The target is the bacterial UPF0339 protein PA0329: MAAKFHLKKAKDGQFHFNLHAANGEIILTSELYKAKDSALGGIESVRKNSQRDGAFEVKPANNGKFHFVLKATNGQVVGQSQLYASQANAEAGVQSVKRATPEAGLSDES

The starting binder is a nanobody, numbered sequentially along its chain: DVQLQESGGGLVQAGGSLRLSCAASGSFDFNTPSGWWRQAPGKEREFVARIGLGGRIELADSVKGRFTISIDSAENTLALQMNRLKPEDTAVYYCFALLRDEYWGQGTQVTVSS

Structure prediction before any mutation:
């Protein structure tokens, strides 16, 4: 199974996407976008910024867990991860996004 | 599986205030896109307020200046502070969160009497 972006339409008519790793795990989720073209631009922003040093920030979350966010150069958060049991697991998740994004295809389910 | 539960609804006079809260089961972090929708009798569900990634806030035009949306990090709850309530704010209010899929609460009734 190859890594993929899944583009979806929410009930309020806005668009969002998930990045699935090759094993099917959702490793990054997006913002809500008013237009499909903006969501497609968000996908390309994720591809680009995931390869840039310093774009990821690993953060503690509630209940002793961790997650990470991916930021564009203007500081805007363009994606966030699931919760991880440890900082090390979250850091491994960052590497999974970096490996997935260059080759991830698009499944347009909107 | 994630379940969302609203609380804080009730009956209030016009001009009054209510604070709604939404709690999630399990290890759910309200730093996702999350917010509130409402549905009045005989009407479609309509957007009220949302916090997006990075804390970006959106409010429906009809509630701007009166409603405030926030996350209580200590309690891990999503809150909607509703001030200067009007009879037209009468509705069932639903908590919403987007993580991988859309999650919705069962709703809490808000009734604003004249």
């Amino acid at each position: 199974m190859a890594a993929k972006f899944h583009l979806k339409k929410a009930k309020d008519g806005q668009f969002h996407f998930n990045l699935h790793a090759a094993n099917g795990e959702i490793i990054l989720t997006s913002e809500l976008y008013k237009a499909k073209d903006s969501a497609l631009g968000g996908i390309e922003s994720v591809r680009k910024n995931s390869q840039r040093d310093g774009a990821f920030e690993v953060k503690p979350a509630n209940n002793g867990k961790f997650h990470f966010v991916l930021k564009a150069t203007n500081g805007q958060v363009v994606g966030q991860s699931q919760l991880y049991a440890s900082q090390a697991n979250a850091e491994a998740g960052v590497q999974s996004v970096k490996r997935a994004t260059p080759e991830a295809g698009l499944s347009d389910e909107s | 599986d994630v379940q969302l539960q609203e609380s804080g609804g009730g009956l209030v006079q016009a001009g009054g205030s209510l604070r709604l809260s939404c709690a999630a089961s399990g290890s759910f972090d309200f730093n996702t896109p999350s917010g509130w929708w409402r549905q009045a009798p005989g009407k479609e569900r309509e957007f009220v307020a949302r916090i997006g990634l990075g804390g970006r806030i959106e409010l429906a035009d009809s509630v701007k200046g009166r409603f405030t949306i926030s996350i209580d990090s200590a309690e891990n709850t999503l809150a909607l502070q509703m001030n200067r309530l009007k009879p037209e704010d009468t509705a069932v209010y639903y908590c919403f969160a987007l993580l991988r899929d859309e999650y919705w609460g069962q709703g809490t009734q808000v009734t604003v009497s004249s």

All structures and changes in binding described here are a model's predictions, not measurements.

How is predicted binding affected by R50L? Negatively. In the starting design, this CDR2 arginine rests against the target's L32. Leucine might seem a natural partner for another leucine, yet the model cannot place the candidate with confidence. The position may prefer a polar side chain.

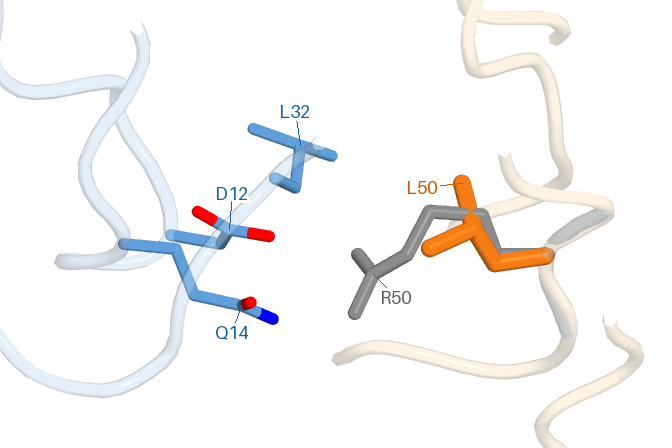
R50L, laid onto the earlier pose near target D12, Q14 and L32, with the old side chain gray, the new one orange and target residues blue. Throughout, dashed lines are the polar contacts of just the one model drawn; some don't hold up in repeat predictions, and the text doesn't count them.

Is binding predicted to be tighter or looser after D29W+N31D+L99Y+R100Q? Tighter. In CDR1, position 29 goes from grazing the target to lying against its N62, H67 and L83, and D31 gains a backbone hydrogen bond to target Q80. In CDR3, position 99 stays peripheral, while Q100 keeps arginine's backbone bond to target N18 and contact with I26. No single substitution can take the credit, and all four enter the running best.

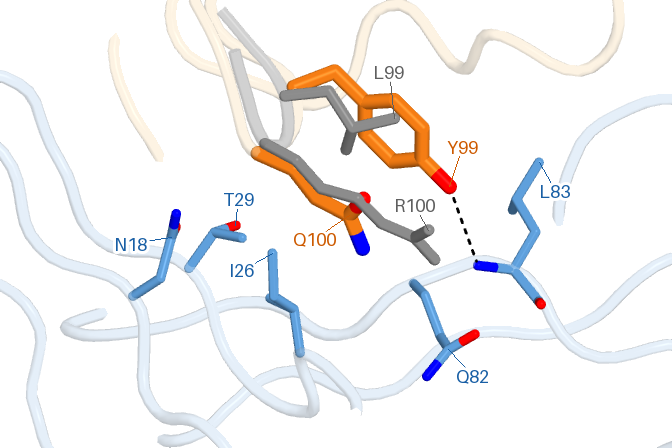
R100Q and L99Y near target N18, I26, T29, Q82 and L83.

What is the computed verdict on L53A? Neutral. The CDR2 leucine touches the target's S30, E31, V77, G79 and Q80. Alanine keeps only the V77 contact and a backbone hydrogen bond to E31, while binder L98 picks up target T29. That bond may matter more than side-chain bulk. The running best keeps L53.

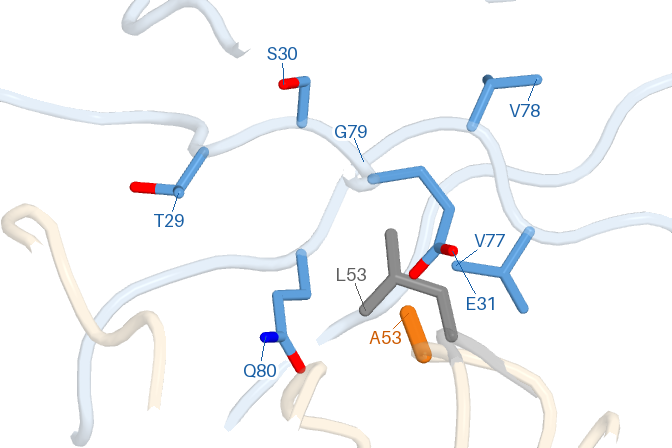
L53A among target S30, E31, V77, G79 and Q80.

Should the E58D candidate be expected to bind worse than the running best? No, about the same. Glutamate in CDR2 forms a salt bridge with the target's K34, which the shorter aspartate hardly reaches. Binder W29 also loses target L83. Neither contact appears essential.

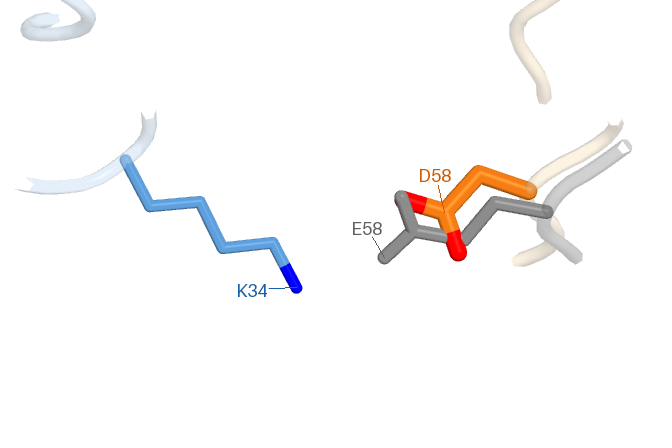
E58D beside target K34.

Does E58L make a better binder in the model? No, it is much the same. Leucine gives up the charge and holds no lasting contact with the target, and binder W29 again leaves target L83. The bridge to target K34 seems dispensable, as exposed salt bridges often are because water competes for both partners.

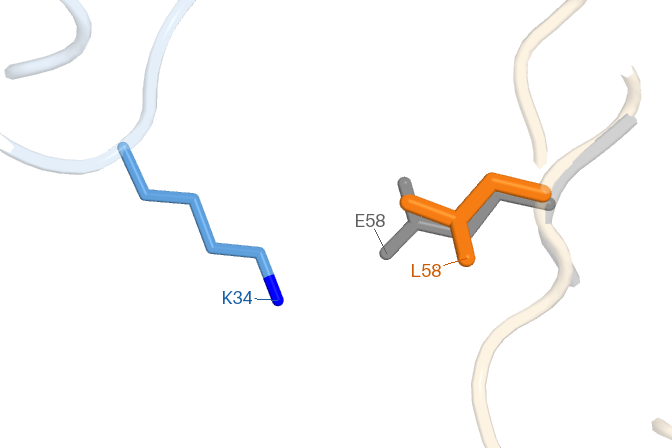
E58L beside target K34.

Is Q100F predicted to be positive, negative or null for affinity? Strongly negative. Phenylalanine retains the backbone bond to target N18 and the contact with I26, and adds T29 and Q82. Binder W29 loses target L83, but that was harmless before, so the contacts do not explain the drop. This CDR3 site may suit flexible, polar arginine or glutamine better than a rigid ring.

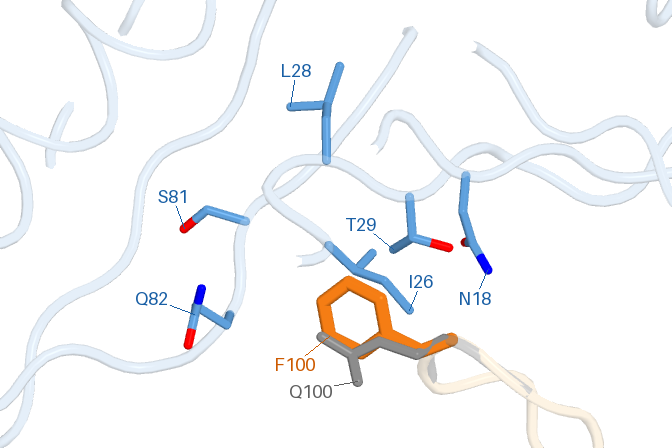
Q100F near target N18, I26, T29 and Q82.

How does modelled binding respond to W29N? It hardly changes. Tryptophan covers the target's N62, H67 and L83, whereas asparagine holds only N62, with a hydrogen bond. Elsewhere, binder W37 and L98 gain target Q14 and T29, respectively, and binder E102 comes near the like-charged target D12. The large ring is evidently replaceable, though it stays in the running best.

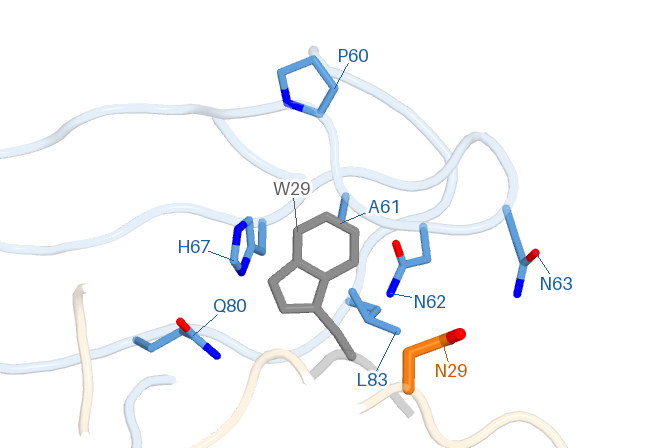
W29N near target N62, H67 and L83.

Should we expect tighter or looser binding after S27G+W29M+R50L+L98E? Much looser, with no reliable pose. Binder S27 is marginal and W29 has proved replaceable, but R50, here hydrogen-bonded to target Q14, receives a substitution already unfavorable alone. L98E also puts a charge where leucine nestles against target H16 and L32. Both are plausible causes, and their effects cannot be separated.

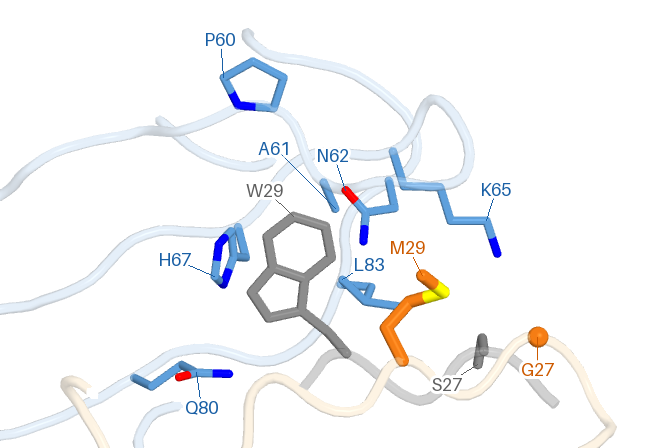
W29M and S27G near target N62, K65, H67 and L83.

What is the model's verdict on G52R+L53R+G54S+E58D? Highly detrimental, and it finds no convincing arrangement for the complex. In the running best, two glycines skim the target's E31 and V77, flanking L53 and its broad contact patch. E58D alone is neutral, so suspicion falls on the other three substitutions, which together may crowd or reshape CDR2.

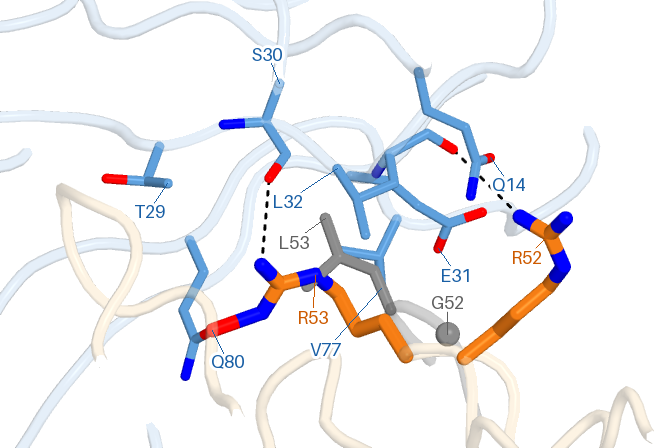
L53R and G52R near target S30, E31, V77 and Q80.

In deciding what to keep, should we expect P33L+L98E+Y99F+E102D to bind worse than the running best? Yes, far worse, and its placement is uncertain. Binder P33 and L98 both lean on target L32, E102 meets target A10 and K11, and Y99 is peripheral. Disturbing two nonpolar partners of L32 could be costly, although no substitution is isolated here.

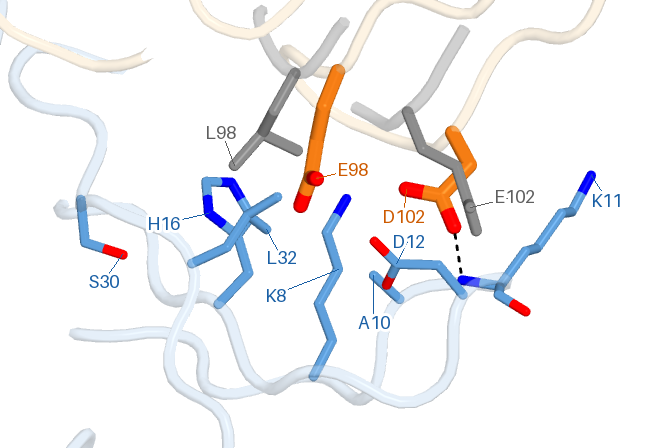
E102D and L98E near target A10, K11, H16 and L32.

Does W29D+T32F+G52R+E58D improve predicted binding? No, it is about level. Binder F32 and R52 turn faint contacts into firmer ones, the first against target Q80 and L83, the second a salt bridge to E31. D29 trades target H67 and L83 for A61 and a hydrogen bond to N62's backbone. Binder D58 loses target K34, and binder D31 loses its bond to Q80. Gains and losses may cancel, and position 52 can accommodate arginine in this setting.

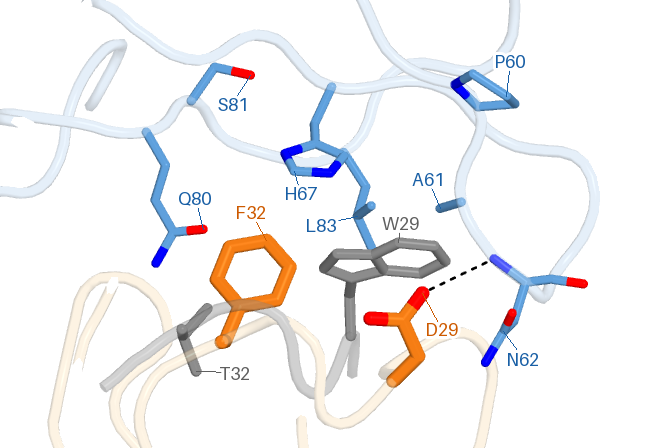
W29D and T32F near target A61, N62, H67, Q80 and L83.

How does D31A+G52D+L98T+Y99W rate for expected affinity: positive, negative or null? Very negative, without a trustworthy pose. The substitutions alter binder D31, which bonds to target Q80, put an acid beside target E31, shrink the leucine against target H16 and L32, and enlarge peripheral Y99. Charge repulsion and lost nonpolar contact are both possible causes.

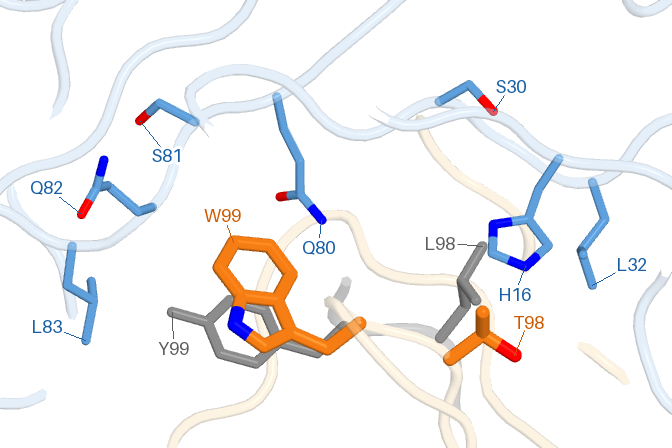
Y99W and L98T near target H16, L32, Q82 and L83.

How is computed binding affected by F30E? Positively. This CDR1 phenylalanine has no stable target contact, and glutamate only brushes the target's K59, H67 and Q80. Its neighbors change more: binder F28 settles against target H67 and L83 as W29 leaves L83, and binder D31 gains target V69. The benefit may come from a rearranged loop, perhaps helped by negative charge near K59. F30E joins the running best.

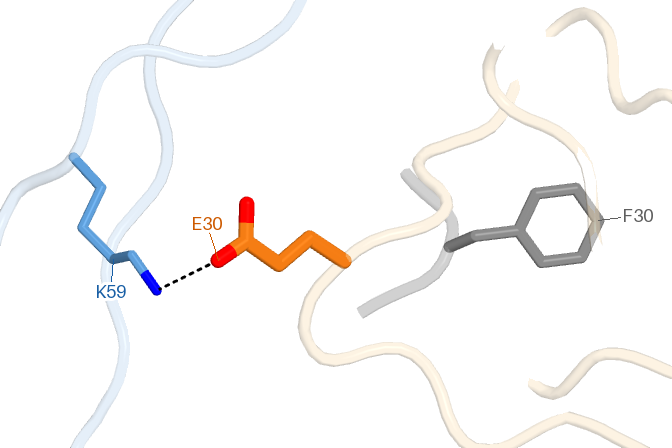
F30E near target K59, with the old binder laid onto the new pose.

Is modelled binding tighter or looser after L53V? Looser. Valine keeps the target's E31 and V77 but loses V78, G79 and Q80. Binder F28 also leaves target H67 and L83, and new hydrogen bonds elsewhere do not compensate. Since the smaller alanine is tolerated in the earlier design, size alone is a poor explanation. Valine's branching near the backbone, or the changed CDR1, may matter.

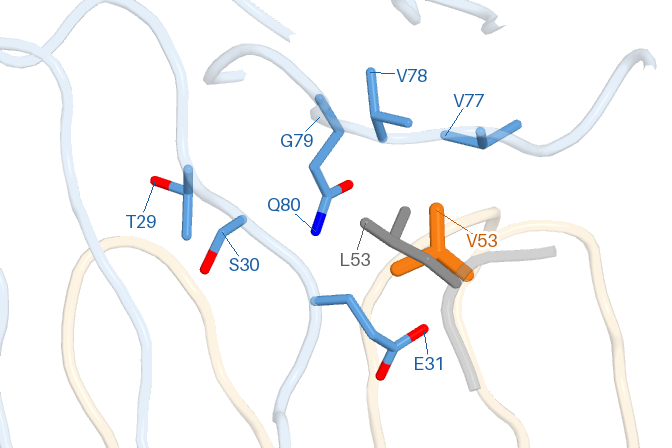
L53V among target E31, V77, V78, G79 and Q80.

What verdict does the prediction give R50N? Neutral. Arginine here only skirts the target's Q14, E31 and L32, and asparagine makes no persistent contact. CDR1 contacts reshuffle, with binder W29 replacing F28 against target L83. Set beside the earlier leucine result, this suggests that polarity matters more at position 50 than length or charge.

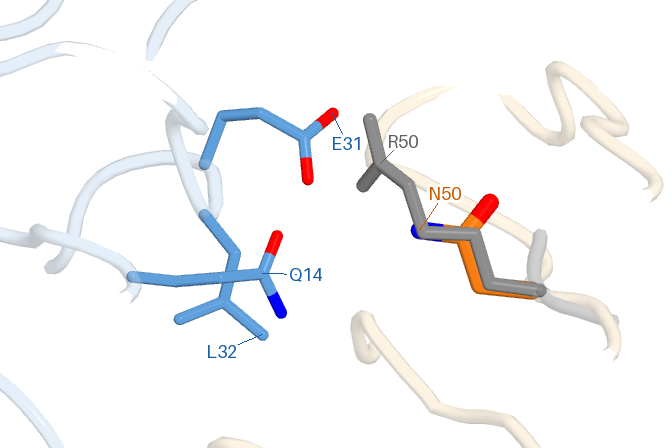
R50N near target Q14, E31 and L32.

Should the D31Y candidate be expected to bind less well than the running best? Yes, it should. Aspartate now forms a salt bridge with the target's K59 and touches H67 and V69. Tyrosine keeps H67 and the backbone bond to Q80 and reaches A61 and N62, but gives up K59 and V69. Binder F28, L98 and Y99 also shed contacts. A compact acid seems better suited to this spot.

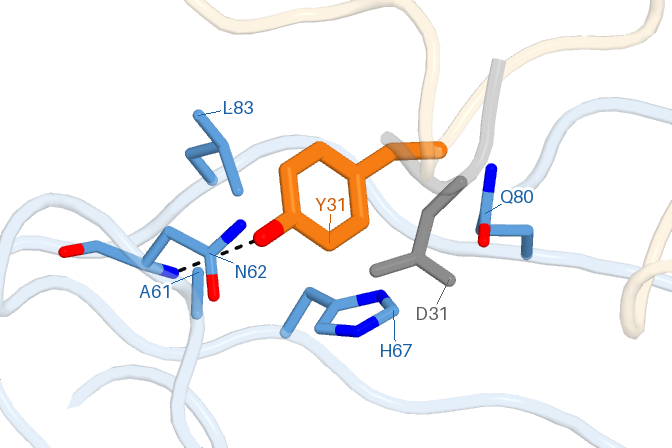
D31Y near target A61, N62, H67 and Q80, with the old binder laid onto the new pose.

Does E102V make a better binder, as modelled? Yes, it does. The CDR3 glutamate touches the target's A10 and K11 and bonds to K11's backbone, while valine keeps only A10. Binder R45 takes up the K11 bond, D101 gains a salt bridge to target K8, and P33 meets target L32, although Y99 loses contacts. Valine plausibly suits nonpolar A10 and removes an acid near target D12. E102V is carried forward.

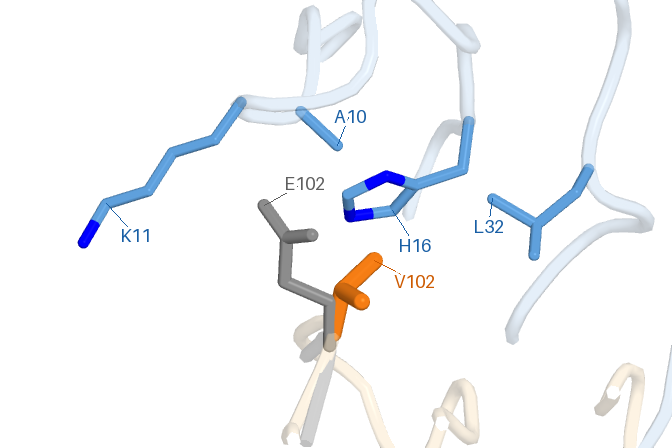
E102V near target A10 and K11.

Is E30S+T32S+R50K+D101E positive, negative or null for predicted affinity? Null, most likely. Position 30 remains marginal, and binder S32 gains a hydrogen bond to target Q80 as binder D31 loses its own. K50 keeps arginine's bond to the backbone of target L32, but drops both the Q14 bond and the close approach to like-charged K34. Binder E101 loses the salt bridge to target K8. These changes may offset one another, and none is kept.

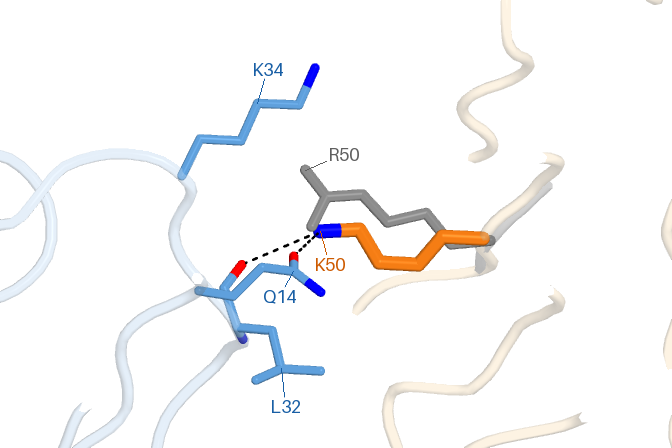
R50K near target Q14, L32 and K34.

The overall best design carries D29W+F30E+N31D+L99Y+R100Q+E102V and is predicted to bind far better than the start, with a confidently modelled interface: DVQLQESGGGLVQAGGSLRLSCAASGSFWEDTPSGWWRQAPGKEREFVARIGLGGRIELADSVKGRFTISIDSAENTLALQMNRLKPEDTAVYYCFALYQDVYWGQGTQVTVSS

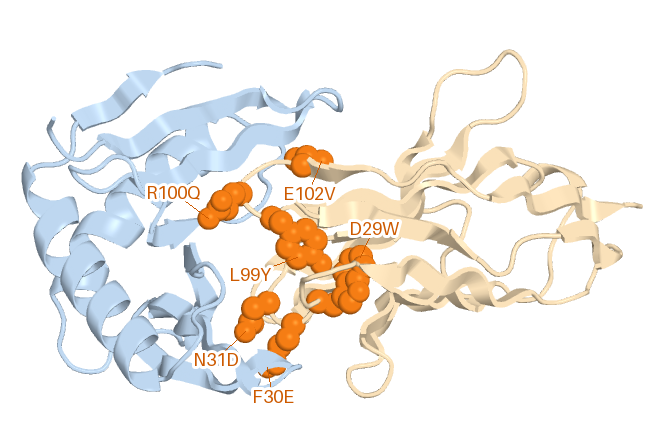
The final complex, with the target pale blue, the binder pale orange and the side chains that differ from the start as orange spheres.

The predictions favor a binder that surrounds the target's L32 with nonpolar side chains, here P33, F96 and L98. Every candidate replacing L98 fares far worse, though always alongside other substitutions. In CDR1, they favor aspartate at 31 facing target K59, and glutamate over phenylalanine at 30, with binder F28 against target H67 and L83. In CDR2, position 53 bonds through its backbone to target E31 and accepts leucine or, in an earlier design, alanine. In CDR3, they favor a flexible polar residue at 100 beside target N18 and I26, and a small nonpolar one at 102 against target A10, with binder D101 pairing with target K8.

Binder positions 29 and 58 appear forgiving, and position 50 seems to need only a polar side chain. The predictions argue against leucine at 50, valine at 53, tyrosine at 31 and especially phenylalanine at 100, even though that ring touches more of the target.